Side-chain requirements for an antibody Fv against a Bacillaceae winged helix-turn-helix protein

The target, a winged helix-turn-helix domain-containing protein or one domain of it: MLVNETSTIPLSRIQFRLLHCLAVHNGRPVSKANLIKYAWGEEGFATKNALYVYINRLRQLVEKDVKRPKHILCLRKEGYILYPKH

The starting antibody Fv: VH: QVQLVQSGAEVKKPGSSVKVSCKASGGTISNLDIGWVRQAPGQGLEWVGSVFPLRGSTNYARKFQGRVTITADKSSNIAYMELTSLRFEDTAVYYCARGLMRNVLGIPLPYLGGMDVWGQGTTVTVSS VL: QSALTQPPSASGSPGQSVTISCTGTYNNIGGGLYVSWYQQHAGKVPKLMIFEDSKRPSGVPDRFSGSKSGNTASLTVSGLQAEDEADYYCSSYNFDTERSVFGGGTKLTVL

Predicted complex (target, then binder):
């Protein structure tokens, strides 16, 4: 899919890596530990609470209703999953 | 539609440097994922590195780390690959190519590994 | 050696099917990494045939198909035609390192 310019919607490095990791897994869950490792890297530190904060920030950009997410869902004991509209 | 046009052939001596250009048309270079791939005579394709200016990221194959610099100049709409300390084995055709991107919830993400638009190639010959 | 192993050659007669393998490790294929396939005729630039393991770009005939199982990706060319004679390369992208690798290539001969 060809995409348009997105210079008007900046993402933080962490938000970008979280979304990218979820998208690459293409509808498969990604554990919280793996998301933290991917987004913050080997030398970065993050708690599960920090992950939660950043997931919610990402939801604010992509969900119509953050309280009822349809795209970025948390699956108990499995982590997070992305359901893209495409 | 995006097209990539590369600079002309170069003959270089061992120990010197080469800077290959890749001009985009039909698109803005800062929004493209540009990869560089080389092919020595009679050999296979070898990934050199890439630049994704929108994220501000540049990545290089480990073999070239320390000798290659890949950049993009927004004002000229040109990406560059510079390879230093040239050796005879650096003789190859160097391609630039656009990586495929997926729009995920309005945000473009690179596929990285799927390159659909290729430049014509630039022959670099390293000879004494 | 290439990080992705392909047979150096493959062949088939017109109308037959040929499958080219691309074998790596968990870190470059099996861990959910996307595989792409390229066709290159002699003296020409590479052409993307398959991306995201099994998807075809517009204009690529459906007789070219890709699949992936475990650490092995496969390109199958069915209904083999003379113009399919070319070199074929697999490639994968490691999302964690943000680096790509190519296989060593397979020369496909149409008999």
């Amino acid at each position: 899919m060809l995409v348009n310019e997105t210079s008007t919607i900046p993402l933080s490095r962490i938000q970008f890596r979280l979304l990218h990791c979820l998208a690459v897994h293409n509808g498969r869950p990604v554990s919280k530990a793996n998301l933290i490792k991917y987004a913050w890297g080997e030398e970065g530190f993050a708690t599960k609470n920090a992950l939660y904060v950043y997931i919610n920030r990402l939801r604010q950009l992509v969900e119509k209703d953050v309280k009822r997410p349809k795209h970025i869902l948390c699956l108990r004991k499995e982590g997070y999953i992305l359901y893209p509209k495409h | 539609q995006v097209q990539l046009v590369q600079s002309g052939a170069e003959v270089k001596k061992p120990g010197s440097s080469v800077k290959v250009s890749c001009k985009a048309s039909g698109g803005t270079i800062s929004n493209l994922d540009i990869g560089w791939v080389r092919q020595a005579p009679g050999q296979g394709l070898e990934w050199v590195g890439s630049v994704f200016p929108l994220r501000g990221s540049t990545n290089y194959a480990r073999k070239f780390q320390g000798r290659v610099t890949i950049t993009a100049d927004k004002s000229s709409n040109i990406a560059y690959m510079e390879l230093t300390s040239l050796r005879f084995e650096d003789t190859a055709v160097y391609y630039c190519a656009r990586g495929l991107m997926r729009n995920v919830l309005g945000i473009p993400l690179p596929y990285l590994g799927g390159m659909d638009v290729w430049g014509q190639g630039t022959t670099v010959t390293v000879s004494s | 050696q290439s990080a992705l192993t392909q047979p150096p050659s493959a062949s088939g007669s017109p109308g037959q099917s040929v499958t080219i393998s691309c074998t790596g490790t968990y870190n470059n294929i099996g861990g959910g990494l996307y595989v792409s396939w390229y066709q290159q005729h002699a003296g020409k630039v590479p052409k993307l045939m398959i991306f995201e393991d099994s998807k075809r770009p517009s204009g690529v005939p459906d007789r070219f198909s890709g699949s992936k199982s475990g650490n092995t990706a496969s390109l199958t060319v069915s209904g083999l035609q003379a113009e399919d004679e070319a070199d074929y390369y697999c490639s994968s992208y490691n999302f964690d390192t943000e680096r790509s690798v190519f296989g060593g290539g397979t020369k496909l001969t149409v008999l």

Residues are numbered sequentially along each chain; H: and L: mark the heavy and light chains, and target residues carry no prefix. The site centred on a helical stretch bearing F16, L19, H20, A23 and V24, with basic R13 and R17 nearby. CDR-H3 covered much of this surface and reached V62, H71 and P84, while CDR-H2 met F16 and the light chain lay against V24 and Y38.

All structures and binding outcomes here came from computation, not experiment. Each mutant was made from, and compared with, the best design so far, termed the incumbent.

1. H:V104S replaced a CDR-H3 valine that rested against L19 and A23. The modelled interface deteriorated sharply, and no reliable pose emerged. Serine, being small and polar, probably covered these hydrophobic side chains poorly.

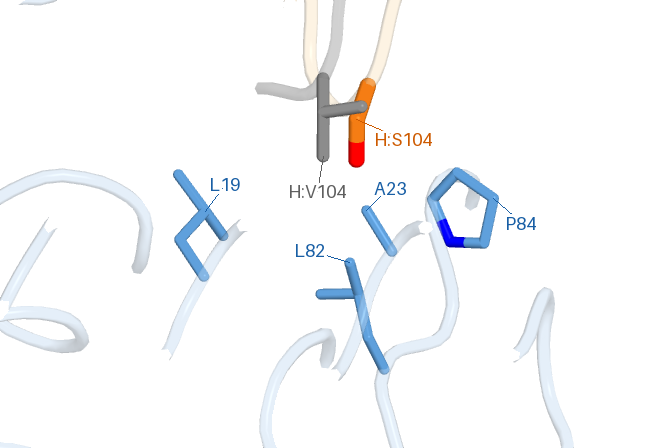
H:V104S near L19, A23, L82 and P84, with the old side chain gray, the new one orange and target residues blue. Throughout, dashed lines are the polar contacts of just the one model drawn; the text counts only contacts that most of the models share.

2. H:L105I altered the neighbouring leucine, which nestled among V62, H71 and P84. The mutation was predicted to be damaging, and the antibody's placement became uncertain. Since isoleucine keeps the size and hydrophobicity, its branching nearer the backbone may have spoiled the fit.

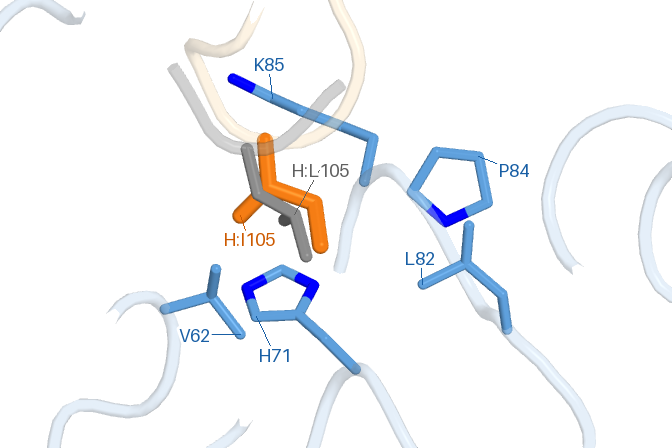
H:L105I beside V62, H71 and P84.

3. H:R55L + H:P108L changed a CDR-H2 arginine, lying against F16 and close to R13, and a CDR-H3 proline that contacted V3. The pair was predicted to be tolerated, and the incumbent stayed. H:L55 kept the F16 contact, while H:L108 only grazed S7 and F16. Both mutations could have been neutral, or their effects could have cancelled.

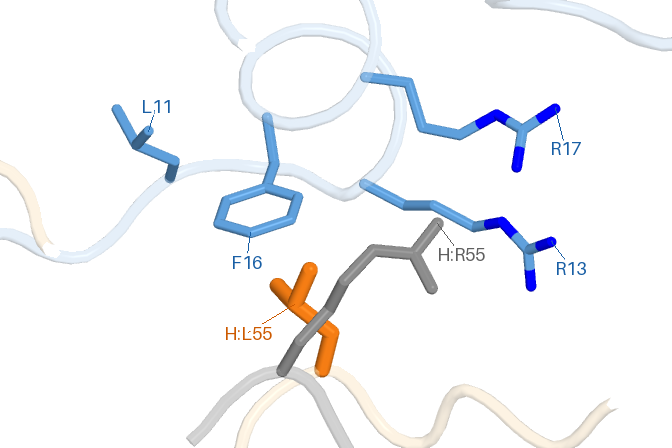
H:R55L with L11, R13, F16 and R17.

4. H:R102A shortened a CDR-H3 arginine in marginal contact with A23. The modelled interface deteriorated, leaving no dependable pose. So light a contact hardly explained the loss; the arginine may have supported the loop's conformation.

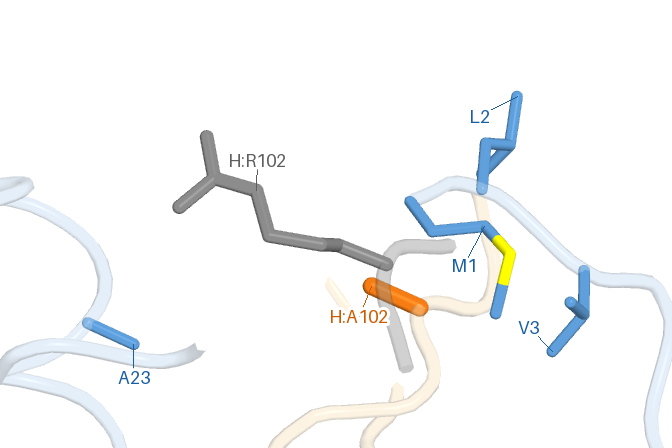
H:R102A near M1, L2, V3 and A23.

5. H:R102I put a branched hydrophobic residue at the same position next to A23. This too was predicted to be damaging, with the binding mode unresolved. Taken with alanine, it suggested that arginine's reach or polar tip mattered.

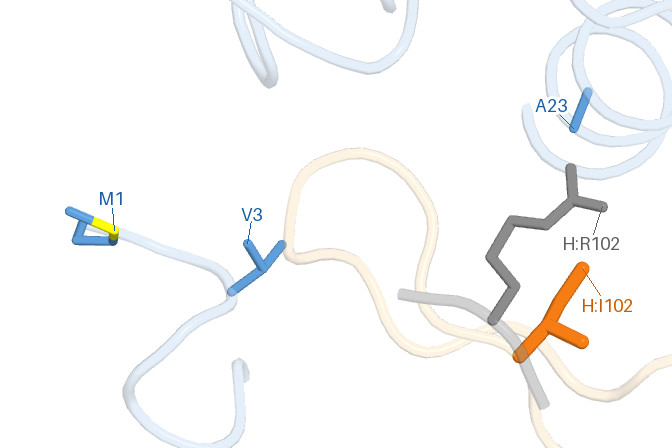
H:R102I near M1, V3 and A23.

6. H:L105T returned to the leucine contacting V62, H71 and P84. A severe deterioration of the modelled interface followed, without a trustworthy pose. Threonine branches like isoleucine but is smaller and more polar, so it plausibly added lost hydrophobic contact to a poor shape.

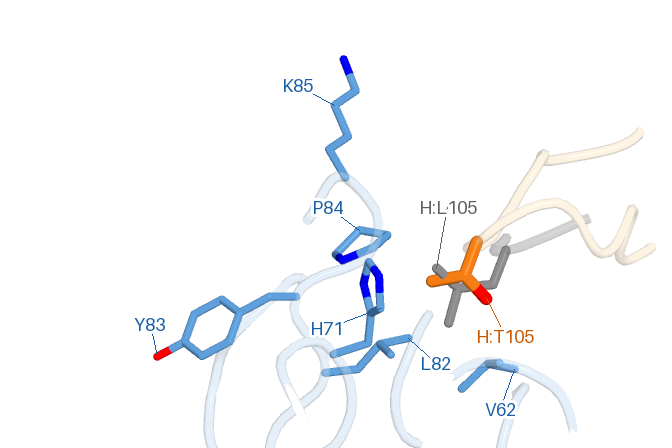
H:L105T among V62, H71, L82 and P84.

7. H:L54S + H:N103P + H:L105T combined that replacement with mutations at two positions lacking stable target contacts. The combination was predicted to be highly damaging, and the Fv could not be placed reliably. H:L105T alone could account for this, leaving the other two unjudged.

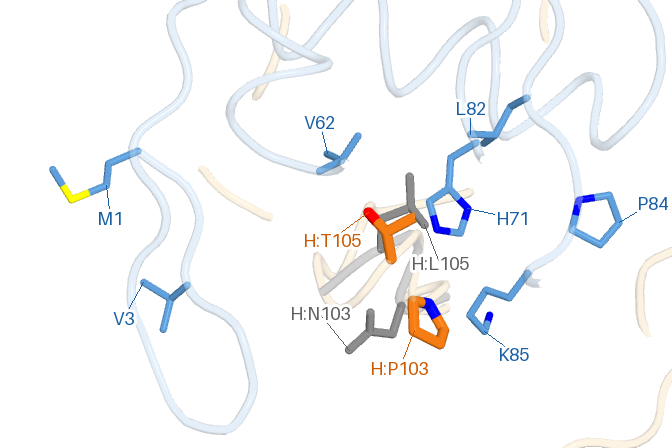
H:L105T and H:N103P with V3, V62, H71 and P84.

8. In H:N31Y + H:G106A + H:L109Y, only the leucine had consistently engaged the target, at F16, L19 and H20. The modelled interface deteriorated greatly and had no settled geometry. Tyrosine may have crowded the helix, or losing glycine may have strained CDR-H3, but no mutation was isolated.

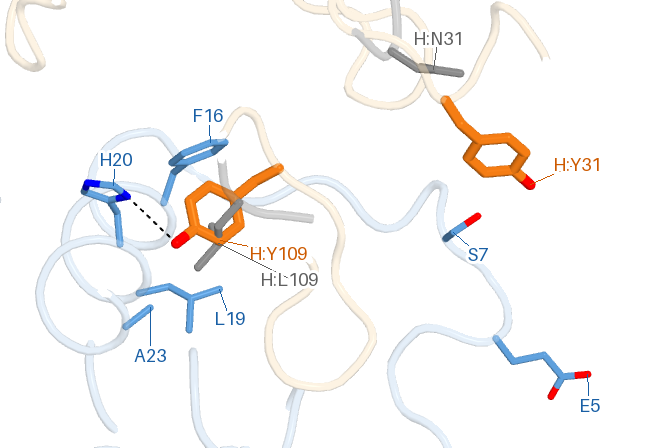
H:L109Y and H:N31Y with E5, S7, F16, L19 and H20.

9. H:P110L replaced a proline that lay against F16 and H20 and hydrogen-bonded to H20 through its backbone. It was predicted to be strongly damaging. No convincing pose remained, perhaps because the rigid ring had held the backbone in position for that bond.

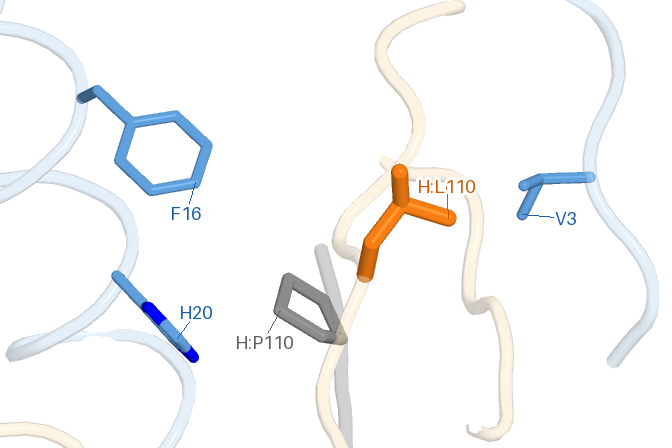
H:P110L laid onto the earlier design's pose, with V3, F16 and H20.

10. H:R98L removed a charge at the base of CDR-H3, where the arginine made no persistent target contact. The modelled interface neither improved nor deteriorated appreciably, so the mutation was not kept. The pose shifted, but leucine also stayed clear of the target, which probably explained the indifference.

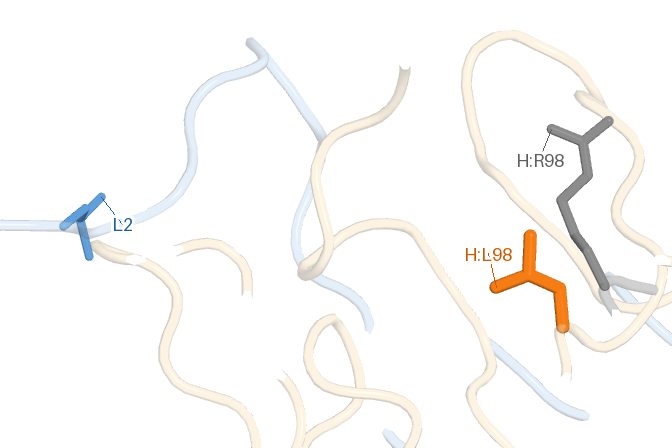
H:R98L with target residue L2.

11. H:R55L alone replaced the arginine adjoining F16 and R13. The modelled interface improved, and this mutant became the incumbent. Leucine preserved the packing against F16, presumably while relieving repulsion between the two arginines. By comparison, H:P108L appeared to have offset this benefit in mutant 3.

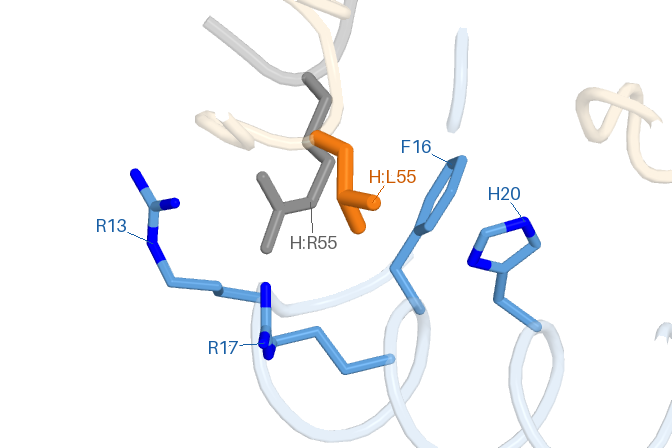
H:R55L beside R13, F16, R17 and H20.

12. H:P110Y + L:E98Q changed the proline bonded to H20 and a CDR-L3 glutamate that now only brushed Y38. The predicted damage was large, and no pose could be trusted. The result echoed H:P110L and fitted a need for proline, although the lost negative charge may have contributed.

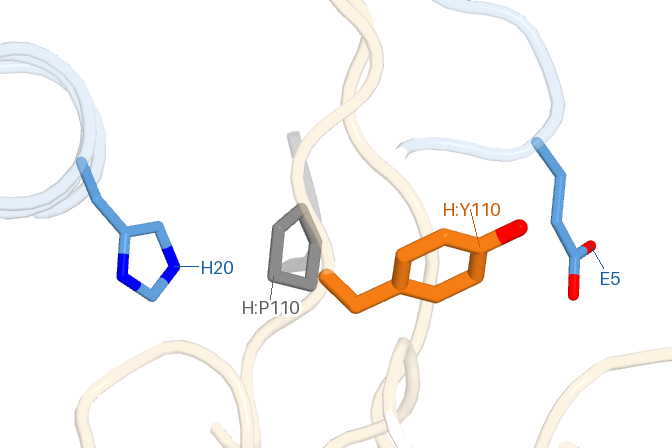
H:P110Y near E5 and H20.

13. H:P108D placed an acid where proline lightly touched V3 and F16. The modelled interface deteriorated. Aspartate skimmed F16 in a shifted pose, and H:R102 lost a hydrogen bond to the A23 backbone. New packing by H:L54, H:L55 and H:I107 did not compensate. As leucine also seemed unfavourable here, proline's restraint on the loop was the likelier requirement than hydrophobicity alone.

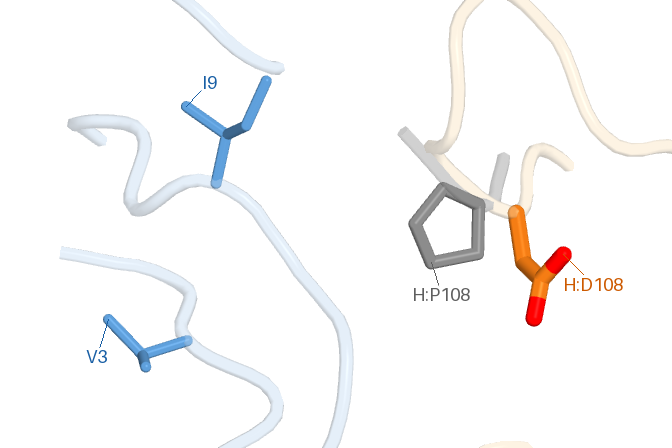
H:P108D near V3 and I9.

14. L:L33M exchanged a CDR-L1 leucine resting on V24 for methionine. Predicted to be advantageous, it was carried forward. The longer, flexible side chain reached H25 as well as V24, which probably helped seat the light chain. Hydrogen bonds appeared from H:R102 to N26 and from L:Y93 to Y38, and L:E98 settled against Y38, although H:V104 lost its A23 contact and H:L109 its H20 contact.

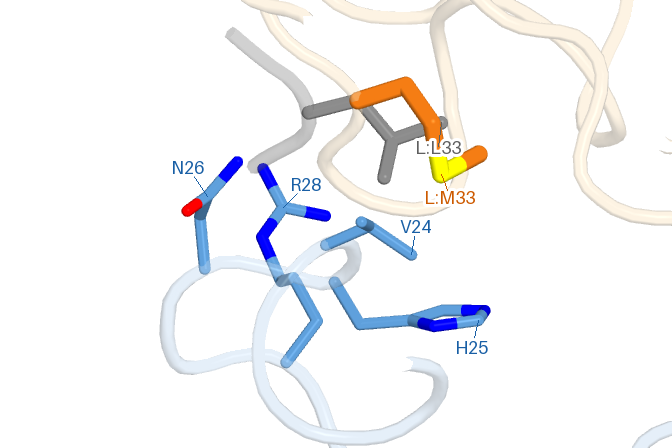
L:L33M with V24, H25, N26 and R28.

15. H:I107Y + H:L109M + H:L112H remodelled CDR-H3, where H:I107 contacted L11, F16 and L19, H:L109 contacted F16 and L19, and H:L112 grazed H20. The modelled interface improved, and all three mutations entered the incumbent. H:Y107 retained L11 and L19 and hydrogen-bonded to the I9 backbone; H:M109 spanned F16, L19 and H20; H:H112 brushed H20 and V24. Elsewhere, H:V104 regained A23 and L:Y34 lost a bond to N26. The tyrosine's bond and methionine's adaptable packing were plausible contributors, but could not be separated.

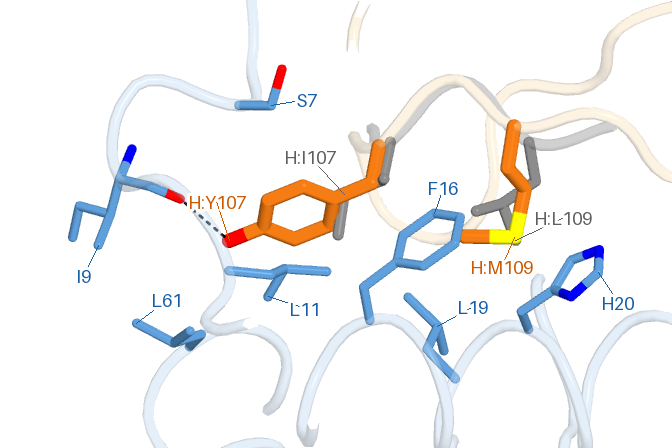
H:I107Y and H:L109M with I9, L11, F16, L19 and H20.

16. H:H112R + L:Y93K introduced positive charges at the histidine near H20 and V24 and at a CDR-L3 tyrosine that contacted V24 and bonded to Y38. Together they were predicted to be severely damaging. H:R112 lay against V24 and bonded to its backbone, but L:K93 made no lasting contact, and N26 lost its bonds to H:R102 and L:G32. Losing the tyrosine, or adding charge near an already basic surface, may have been responsible.

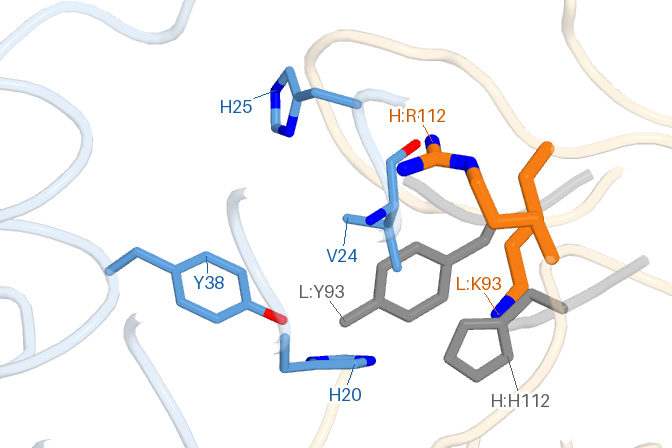
H:H112R and L:Y93K with H20, V24, H25 and Y38.

17. H:Y111N + L:D53N replaced a CDR-H3 tyrosine that scarcely met V24 and a CDR-L2 aspartate without stable target contact. The pair was predicted to be advantageous and was retained. Neither asparagine engaged the target consistently, so the benefit was probably indirect. L:M33 gained packing against V24, and N26 bonded to L:Y34 in place of H:R102.

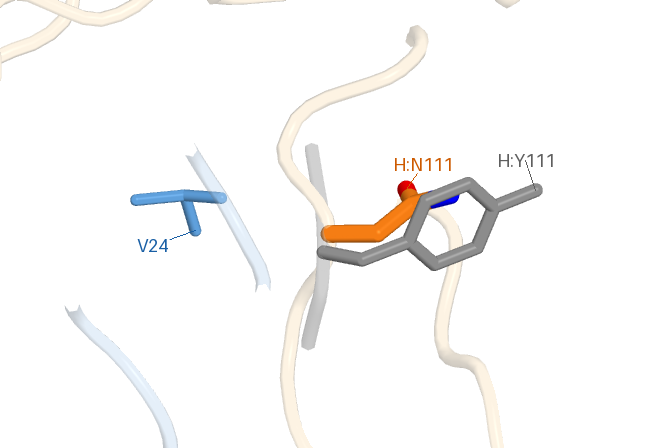
H:Y111N near V24.

18. H:Y107V + L:Y93V replaced two tyrosines: the first bonded to the I9 backbone and covered L11 and L19, and the second bonded to Y38. The modelled interface deteriorated markedly. H:V107 contacted L11, F16 and L19, but L:V93 was disengaged and L:M33 lost H25. Loss of both tyrosine hydrogen bonds likely outweighed new contacts by L:F95 and L:E98, though each mutation's share was unknown.

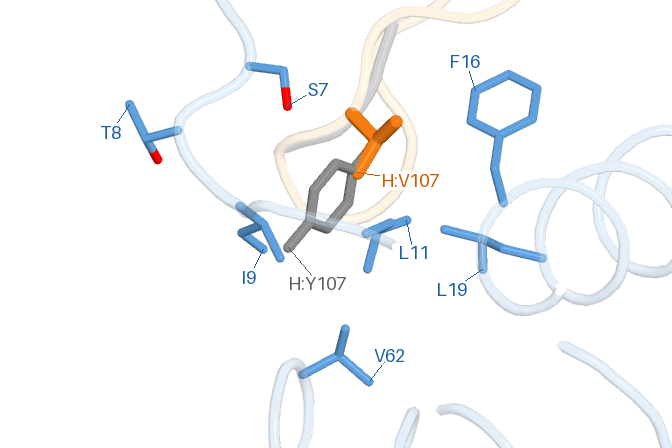
H:Y107V with I9, L11, F16 and L19.

The best design overall was mutant 17, carrying H:R55L + H:I107Y + H:L109M + H:Y111N + H:L112H + L:L33M + L:D53N. Its interface was confidently modelled and greatly improved over the start.

Its sequences: VH: QVQLVQSGAEVKKPGSSVKVSCKASGGTISNLDIGWVRQAPGQGLEWVGSVFPLLGSTNYARKFQGRVTITADKSSNIAYMELTSLRFEDTAVYYCARGLMRNVLGYPMPNHGGMDVWGQGTTVTVSS VL: QSALTQPPSASGSPGQSVTISCTGTYNNIGGGMYVSWYQQHAGKVPKLMIFENSKRPSGVPDRFSGSKSGNTASLTVSGLQAEDEADYYCSSYNFDTERSVFGGGTKLTVL

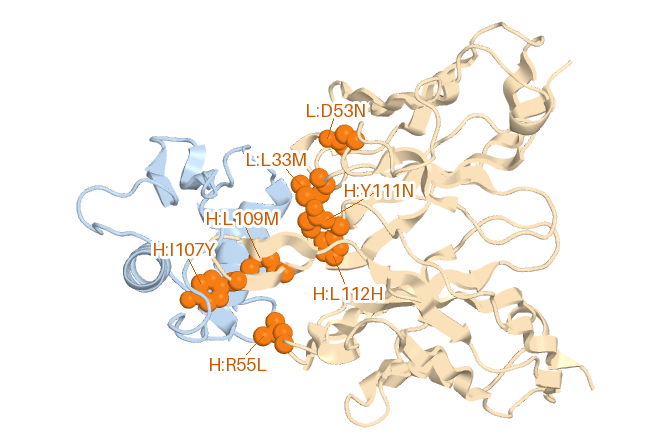
The final complex, with the target pale blue, the binder pale orange and side chains differing from the start as orange spheres.

Against this target, the predictions favoured a hydrophobic CDR-H3 of particular shape: valine at H:104 against L19 and A23, leucine at H:105 among V62, H71 and P84, and prolines at H:108 and H:110, the latter bonding through its backbone to H20. Arginine was preferred at H:102, whereas H:55, beside F16 and R13, was better served by neutral leucine. Tyrosine at H:107, reaching the I9 backbone, and methionine at H:109, across F16, L19 and H20, were favoured as part of a group.

On the light chain, the predictions favoured methionine at L:33 over V24 and H25. Around it, the final model placed polar partners: L:G32 and L:Y34 bonded to N26, L:Y93 bonded to Y38, and L:D96 and L:E98 formed salt bridges with K37 and R17, respectively. The changes to avoid, by prediction, were small polar residues at H:104 or H:105, branching near the backbone at H:105, positive charge next to R13, replacement of either proline, and joint removal of the tyrosines at H:107 and L:93.